Designing a minibinder against a Prevotellaceae HNH endonuclease

The target was an HNH endonuclease from Prevotellaceae, a member of a family of enzymes that cut DNA, and the sequence shown may be only one domain of it. The site posed a mixed chemical problem. Its middle was a greasy, helical surface rich in aromatic rings, which a binder could cover only by burying side chains of its own. Along one edge sat several lysines, whose long chains can lie against a greasy group but whose charged ends prefer water or a polar partner. A binder therefore had to be oily in the center and more versatile at the rim. Structures and binding changes alike came from computational models, not from measurements.

Target sequence: MADHQHDPNANNLWTYFQNVINWAITNFDPRHFKKIMKGLDWALYYDMFRDKTLDTVALSRQISTLMRDGDIQRQQGIIPYVLTGDERELDLRAFPDDIKLAVWEEQGHKCAICGKEMDYEFMEGDHITPWKEGGRTVKENCQMLCRECNRRKSDK

Starting binder sequence: QKKKITKKEIEKILKEVFEELMKYGKFNPDAFEVLILLYLLFKIGFIDPEELEEILKKFLKVLKNNPGKFDEELRKVRKKYEKKDV

Modelled complex:
Amino acid sequence: MADHQHDPNANNLWTYFQNVINWAITNFDPRHFKKIMKGLDWALYYDMFRDKTLDTVALSRQISTLMRDGDIQRQQGIIPYVLTGDERELDLRAFPDDIKLAVWEEQGHKCAICGKEMDYEFMEGDHITPWKEGGRTVKENCQMLCRECNRRKSDK
Amino acid sequence: QKKKITKKEIEKILKEVFEELMKYGKFNPDAFEVLILLYLLFKIGFIDPEELEEILKKFLKVLKNNPGKFDEELRKVRKKYEKKDV
């Protein structure tokens, strides 16, 4: 039960509020990152990471590198990604159809793993080298896989 | 002669907002989230001190004089300053 008669006063809420804000601006330098700090759920990340010592120098270098990464479509996802490791925050660029069609033709209309021949609409573009390992969204890093092989590869 | 509001004066107003919110007996997570949003935007330079002061004083006025309208005011401010991720 939320215990309103035991709420001491606004001081506890005020202290928590200050802790969230100070944590955010201490770990992420607004002079460099203010545009991507906007609109984030800072209370959530504070609650998740308040007891961890973050290497702010390493984080700043990682964020700066990611801000220049042309495969990242959601710049406001960069800080959530460096905190959580969830690549879905970045909305990484998918291969365009012209690349996928060219690779599908070069593979003889066959899945690069299982060799089954399939029409283009039943196959998916896949990074040969994953983005997290330095793979880029370019033709030479694209292979076409059937959905079964693609799902099995991404199941880690 | 009009002086610009200081950071300490803003924090005093903000603390008064927290005090008024606690008078209703339950933690208001929606209000807290909006206040974090506003203050962070202020701290990182997207809201100037006068804009934040105006918002906070309006919150105080509504909370003190017409608290049943506070949720409506909170939603207006959230919509203006929050970008939703999809």
């Amino acid at each position: 039960m939320a215990d309103h008669q035991h709420d001491p006063n606004a001081n506890n809420l005020w202290t928590y509020f200050q802790n969230v804000i100070n944590w955010a601006i201490t770990n992420f330098d607004p002079r460099h990152f203010k545009k991507i700090m906007k609109g984030l759920d800072w209370a959530l990340y504070y609650d998740m990471f308040r007891d961890k010592t973050l290497d702010t120098v390493a984080l700043s270098r990682q964020i700066s590198t990611l801000m220049r990464d042309g495969d990242i479509q959601r710049q406001q996802g960069i800080i959530p990604y460096v905190l959580t490791g969830d690549e879905r925050e970045l909305d990484l660029r998918a291969f365009p159809d012209d690349i996928k069609l060219a690779v599908w033709e070069e593979q003889g209309h066959k899945c690069a793993i299982c060799g089954k021949e399939m029409d283009y609409e039943f196959m998916e573009g896949d990074h040969i080298t994953p983005w997290k390992e330095g793979g880029r969204t370019v033709k030479e890093n694209c292979q076409m896989l059937c959905r079964e092989c693609n799902r099995r590869k991404s199941d880690k | 002669q009009k002086k610009k509001i200081t950071k300490k004066e803003i924090e005093k107003i903000l603390k008064e907002v927290f005090e008024e919110l606690m008078k209703y007996g339950k933690f208001n997570p929606d209000a807290f989230e909006v206040l974090i949003l506003l203050y962070l935007l202020f701290k990182i330079g997207f809201i100037d001190p006068e804009e934040l002061e105006e918002i906070l004083k309006k919150f105080l006025k509504v909370l003190k004089n017409n608290p049943g309208k506070f949720d409506e005011e909170l939603r207006k401010v959230r919509k203006k300053y929050e970008k939703k991720d999809v």

On the target, the greasy center included Leu13, Trp14, Tyr16, Phe17, Ile21 and Trp42, while Lys34, Lys35 and Lys38 lined the edge. The binder, a small helical protein of 86 residues, met this surface mainly with its first two helices. From helix 1, Leu14 and Phe18 covered Trp14 and Phe17 of the target. From helix 2, Phe32, Ile36, Tyr39 and Leu40 continued across the greasy center, and Ile44 and the loop residue Phe46 reached the lysines. Each variant below was compared with the incumbent, meaning the best design up to that point.

The first variant carried Lys15Gln/Ile36Val. In the starting design, Lys15 on helix 1 hydrogen-bonded to target Asn11, and Ile36 on helix 2 rested against target Phe17. Predicted binding was stronger, so both mutations were carried forward. Gln15 gave up the hydrogen bond and lay against Trp14 instead, while the smaller Val36 kept its hold on Phe17. The unchanged binder residue Met22 also gained contact with target Leu13. That extra greasy contact may have helped, but the two mutations were not separated.

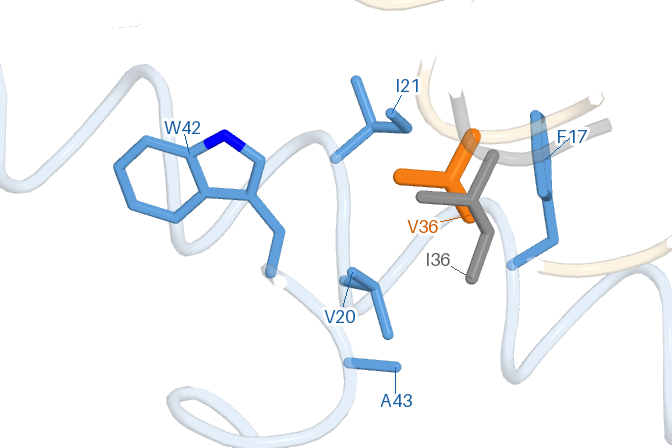
Close-up of Ile36Val, with the old side chain in gray, the new one in orange and target residues Phe17, Val20, Ile21, Trp42 and Ala43 in blue. Dashes in these pictures mark polar contacts in a single prediction; the discussion ignores those that don't recur across predictions.

The next variant was Phe46Asn/Tyr81Leu. Phe46, in the loop after helix 2, lay across target Lys34 and Lys35; Tyr81, on helix 4, only grazed Lys38. By the model, this variant was far less likely to bind, and the incumbent stayed. Asn46 was left with faint contact to Lys34 and Lys38, and Leu81 had no lasting contact with the target. Binder Leu40 did pick up target Met37, evidently without making up the difference. A small polar side chain probably could not replace the broad ring that had covered the lysine chains, although Tyr81Leu may have contributed.

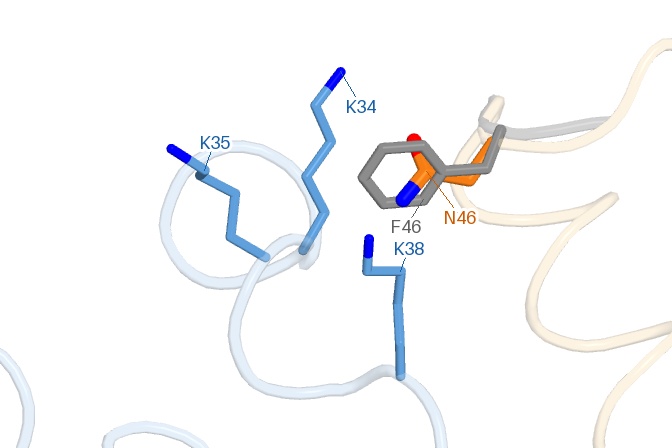
Close-up of Phe46Asn, with target residues Lys34, Lys35 and Lys38.

Glu11Asn/Ile44Leu/Phe46Tyr came next. Glu11 on helix 1 touched target Trp14, Ile44 near the end of helix 2 sat against Pro30 and Lys34, and Phe46 covered Lys34 and Lys35. The model predicted stronger binding, and all three mutations joined the incumbent. Asn11 still touched Trp14. Leu44 kept its earlier partners and added Met37 and Lys38, while Tyr46 rested on Lys34 and Lys38. One plausible reason is that tyrosine kept an aromatic ring over the lysines while adding a polar hydroxyl, but the gain belonged to the trio as a whole.

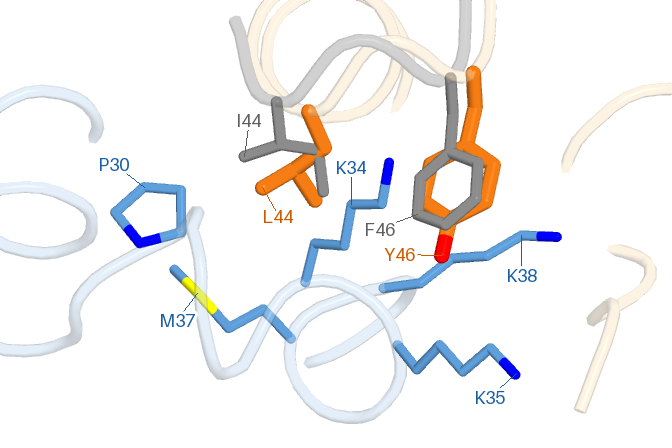
Close-up of Ile44Leu and Phe46Tyr, with target residues Pro30, Lys34, Lys35, Met37 and Lys38.

Three neighbors on helix 2 then changed together: Phe32Glu/Leu40Glu/Leu41Ile. Phe32 had been nestled among target Leu13, Tyr16 and Phe17, Leu40 against Ile21 and Trp42, and Leu41 had lightly brushed Lys38. Predicted binding was much weaker, and the incumbent was kept. The model could no longer place the binder on the target with any confidence, so no new contacts can be described. Putting two negative charges where greasy side chains had been buried is the likeliest cause, though the variant did not show how much each mutation mattered.

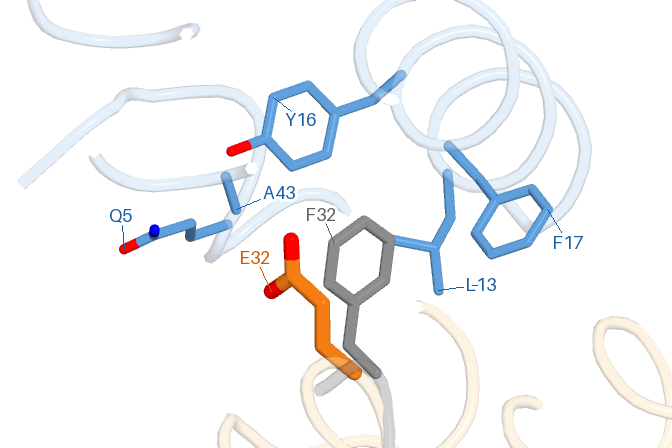
Close-up of Phe32Glu, with the variant laid onto the earlier design's pose and target residues Gln5, Leu13, Tyr16, Phe17 and Ala43 drawn.

Position 32 changed again in Phe32Met/Leu37Thr/Lys43Met. Phe32 had the same three partners as before, Leu37 skimmed target Gly39, and Lys43 lightly met Ile21 and Ile25. The variant scored level with the incumbent, which remained in place. Met32 held on to Leu13, Tyr16 and Phe17, Thr37 lost its slight contact, and Met43 now brushed only Ile25. Val36 of the binder also reached target Val20. Methionine is long and greasy, which may be why it could stand in for the phenylalanine ring here.

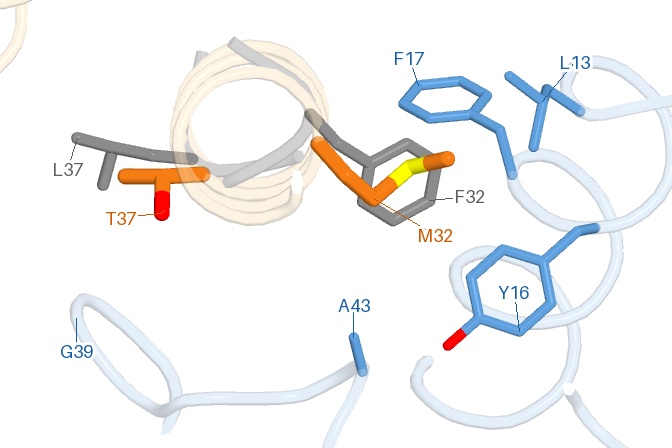
Close-up of Phe32Met and Leu37Thr, with target residues Leu13, Tyr16, Phe17, Gly39 and Ala43.

A shorter side chain entered the same spot in Phe32Val/Val86His. Phe32 again covered Leu13, Tyr16 and Phe17, whereas Val86, at the binder's tail, had no lasting contact with the target. This variant was predicted to bind far more weakly, and the incumbent stood. Val32 kept only Tyr16, and on helix 1 Asn11 lost Trp14 and Glu19 lost Ala10. Leu35, Val36 and Leu40 found new partners in Phe17, Val20 and Ala24. Valine was probably too small to fill the space; His86 touched nothing, which makes it a less likely culprit.

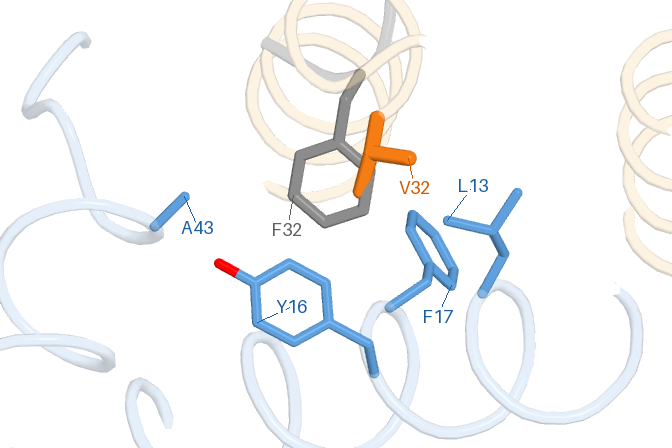
Close-up of Phe32Val, with target residues Leu13, Tyr16, Phe17 and Ala43.

Gln15Arg/Met22Val/Leu40Met changed two residues on helix 1 and one on helix 2. Gln15 lay on target Trp14, Met22 spread over Pro8, Asn9, Ala10 and Leu13, and Leu40 met Ile21 and Trp42. The model rated this variant more likely to bind, and it became the new incumbent. Arg15 hydrogen-bonded to Asn11 while still lying on Trp14. Val22 kept only Ala10, and Phe32 lost Leu13, but Met40 touched Ala24 and Ile25 as well as its old partners. The longer, flexible methionine may have filled the greasy groove better, although three mutations shared the credit.

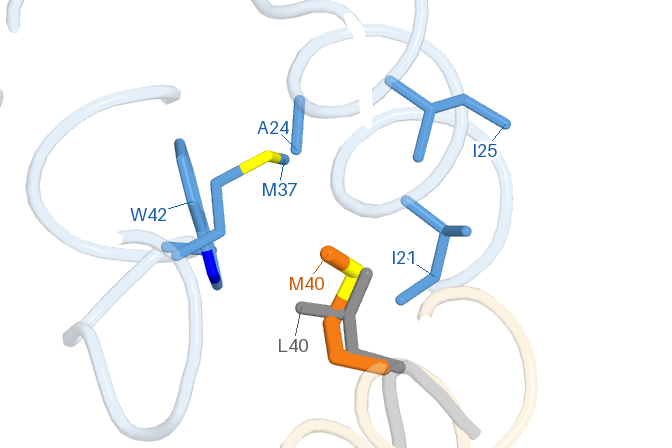
Close-up of Leu40Met, with target residues Ile21, Ala24, Ile25, Met37 and Trp42.

The following variant, Glu33Asn/Met40Leu, restored leucine at position 40. Glu33 on helix 2 had no lasting contact with the target, and Met40 touched Ile21, Ala24, Ile25 and Trp42. Predicted binding was weaker, so neither mutation was kept. Leu40 fell back to Ile21 and Trp42, while Asn33 merely brushed Ala43. The loss of greasy contact at position 40 offers a reasonable explanation.

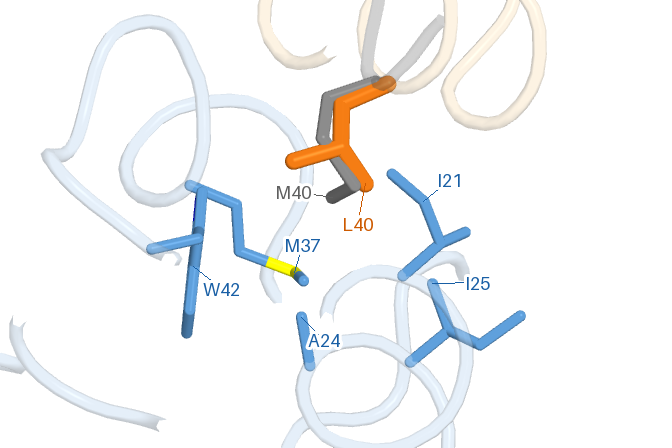
Close-up of Met40Leu, with target residues Ile21, Ala24, Ile25, Met37 and Trp42.

Met40Leu appeared again in Arg15Gln/Met40Leu/Lys84Arg. Arg15 had its hydrogen bond to Asn11 and its contact with Trp14, Met40 its four greasy partners, and Lys84, near the binder's end, a slight touch on Lys38. The model expected weaker binding, and the incumbent held. Gln15 kept Trp14 alone, Leu40 kept only Trp42, and Arg84 had no lasting contact. Less greasy burial at position 40 again fits the result, but the lost hydrogen bond could also have counted.

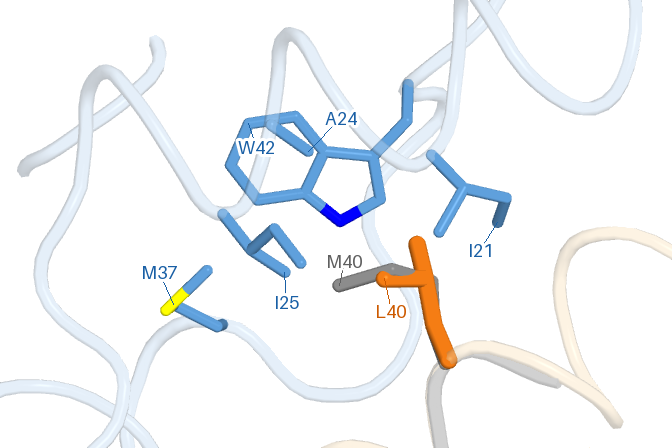
Close-up of Met40Leu, this time alongside Arg15Gln and Lys84Arg, with target residues Ile21, Ala24, Ile25, Met37 and Trp42.

Two aromatic positions were altered in Phe18Leu/Tyr39Trp/Lys84Arg. Phe18 on helix 1 touched target Leu13, Trp14 and Phe17; Tyr39 on helix 2 touched Phe17 and Ile21; Lys84 grazed Lys38. This variant was less likely to bind, by the model, and was set aside. Leu18 lost Phe17, whereas Trp39 kept both partners. The backbone of Arg84, not its side chain, hydrogen-bonded to Lys38, and Lys43 gained Ile21, but Val22 lost Ala10 and Met40 lost Ile25. Leucine's smaller surface at position 18 may explain part of the drop, though the three mutations were not tested apart.

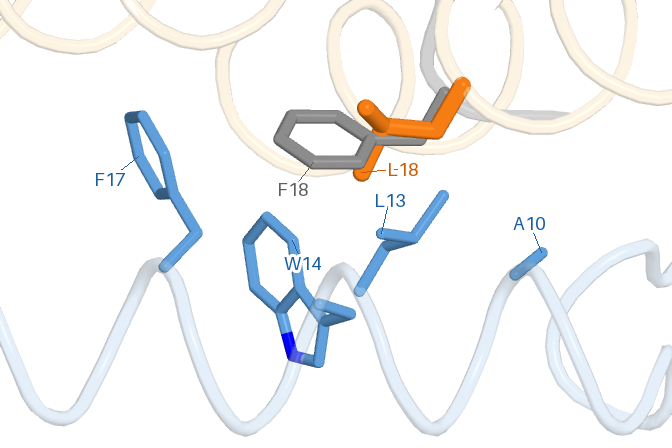
Close-up of Phe18Leu, with target residues Ala10, Leu13, Trp14 and Phe17.

Arg15Gln/Asn28Thr/Met40Leu kept two familiar swaps and added one in the loop between helices 1 and 2. Arg15 and Met40 had the contacts already described, and Asn28 had none that lasted. Predicted binding was weaker, and the incumbent survived. Gln15 kept Trp14 without the hydrogen bond, Thr28 still met nothing, and Leu40 was reduced to Ile21 and Trp42. The shrunken greasy contact at position 40 was once more a likely contributor.

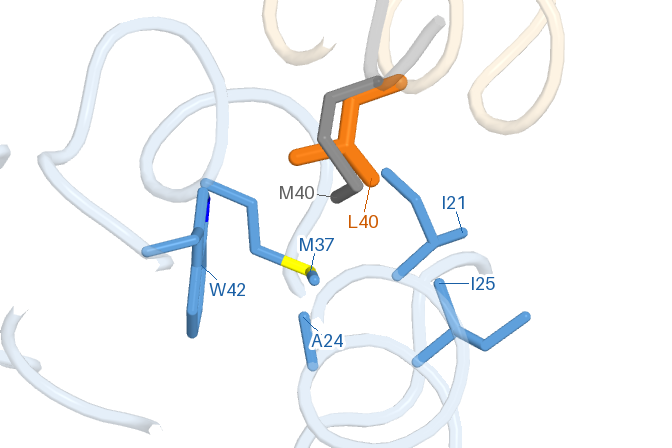
Close-up of Met40Leu, in combination with Arg15Gln and Asn28Thr, with target residues Ile21, Ala24, Ile25, Met37 and Trp42.

In Glu20Arg/Leu35Met/Leu41Pro, Glu20 on helix 1 had no lasting contact, Leu35 on helix 2 skimmed target Phe17, and Leu41 rested on Lys38. The model predicted weaker binding, so the incumbent was unchanged. At the mutated positions little moved: Arg20 stayed free, Met35 still skimmed Phe17, and Pro41 still rested on Lys38. Elsewhere, Phe18 lost Leu13 and Met40 lost Ala24 and Ile25, while Val36 gained Trp42 and Leu37 gained Gly39. Proline fits poorly inside a helix, so it may have disturbed neighboring residues.

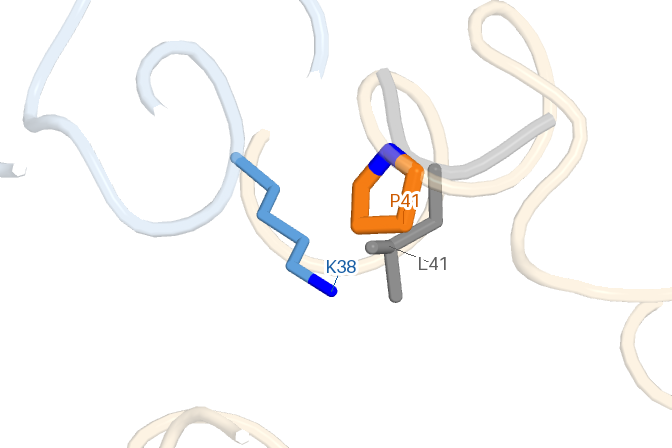
Close-up of Leu41Pro, with target residue Lys38.

Glu20Arg returned with a different companion in Glu20Arg/Leu37Met. Glu20 had no lasting target contact, and Leu37 on helix 2 only skimmed Gly39. Predicted binding was essentially unchanged, and the incumbent was retained. Neither Arg20 nor Met37 made a lasting contact. With so little interface at either position before or after, a flat result is unsurprising.

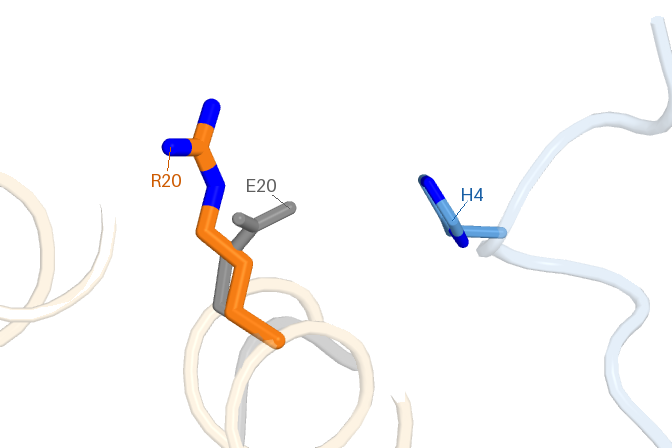
Close-up of Glu20Arg, with target residue His4.

Arg15Gln/Glu33Asn/Lys43Glu put two earlier swaps beside a charge reversal. Arg15 held Asn11 and Trp14, Glu33 had no lasting contact, and Lys43 lightly met Ile21 and Ile25. The model saw no real difference from the incumbent, which stayed. Gln15 kept only Trp14, Asn33 brushed Asp41 and Ala43, and Glu43 grazed the same two isoleucines. The backbone of Leu44 gained a hydrogen bond to Lys34, which may have offset the one lost at position 15.

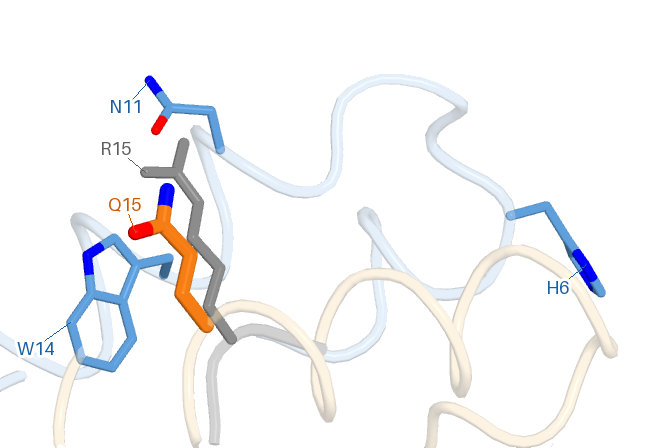
Close-up of Arg15Gln, with target residues His6, Asn11 and Trp14.

Helix 1 changed at three places in Phe18Met/Glu19Lys/Glu20Leu. Phe18 covered Leu13, Trp14 and Phe17, Glu19 lay against Ala10, and Glu20 was free of the target. Predicted binding came out about even, so the incumbent was not replaced. Met18 kept all three partners, Lys19 retained a light touch on Ala10, and Leu20 remained free. Methionine's long greasy chain probably preserved enough of the phenylalanine's contact.

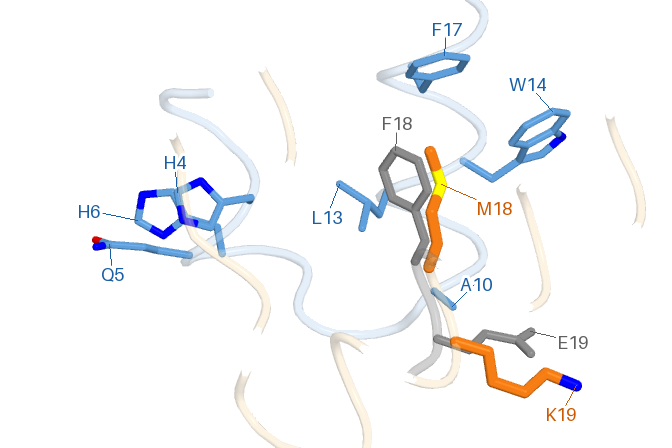
Close-up of Phe18Met and Glu19Lys, with target residues His4, Gln5, His6, Ala10, Leu13, Trp14 and Phe17.

Arg15Tyr/Phe32Trp/Tyr39Trp brought in three large aromatic side chains. Arg15 bonded to Asn11 and lay on Trp14, Phe32 now sat against Tyr16, Phe17 and Ala43, and Tyr39 met Phe17 and Ile21. By the model, the variant was less likely to bind, and the incumbent remained. Tyr15 touched Asn11 and Trp14 without the hydrogen bond, while Trp32 and Trp39 kept their predecessors' partners. Leu35 gained Phe17, and Lys43 gained Ile21 and Ile25. The contacts do not account for the decline.

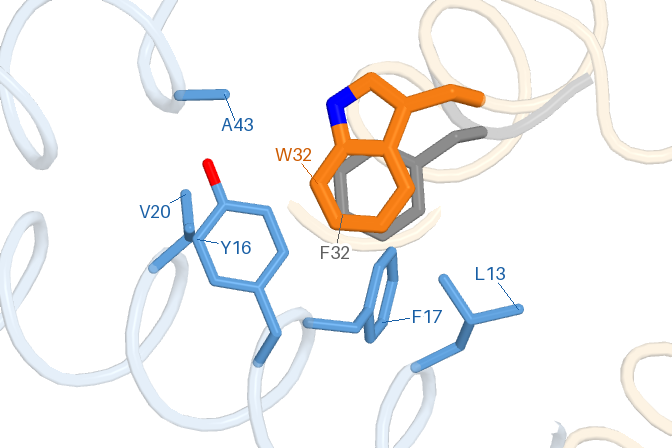
Close-up of Phe32Trp, with target residues Leu13, Tyr16, Phe17, Val20 and Ala43.

The best design overall was therefore the Gln15Arg/Met22Val/Leu40Met variant, which also carried Glu11Asn, Ile36Val, Ile44Leu and Phe46Tyr from earlier rounds. Its predicted binding was far stronger than the starting design's, and the model placed its interface with confidence.

Best binder sequence: QKKKITKKEINKILREVFEELVKYGKFNPDAFEVLVLLYMLFKLGYIDPEELEEILKKFLKVLKNNPGKFDEELRKVRKKYEKKDV

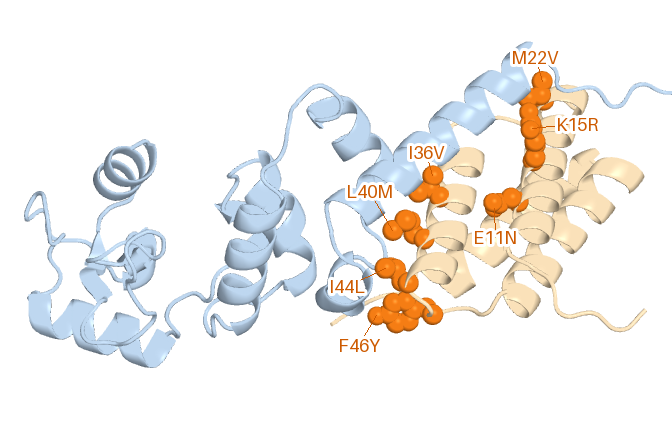
The whole final complex, with the target in pale blue, the binder in pale orange, and the side chains that differ from the start shown as orange spheres.

Taken together, the predictions favored a binder whose first two helices buried greasy side chains across the target's center. Position 32 needed bulk without charge: phenylalanine served well and methionine matched it in company, while variants with valine or glutamate fell far behind and one with tryptophan also lost ground. Position 18 followed a similar pattern, with phenylalanine or methionine preferred over leucine, though always in mixed variants. At position 40, methionine was the most consistent choice, since every later return to leucine came with weaker predicted binding. Tyr39 was best left alone, as both variants with tryptophan there declined, although other mutations came with it.

At the lysine edge, position 46 called for an aromatic ring, with tyrosine carried in the best design and asparagine part of a steep loss. Leucine at position 44 suited the nearby proline, methionine and lysine. Position 15 was more forgiving: arginine could both hydrogen-bond to Asn11 and lie on Trp14, yet glutamine held level in one combination. Position 20, away from the interface, tolerated arginine or leucine. The predictions counseled against acids in the greasy center, undersized side chains at position 32, and, more tentatively, proline within helix 2.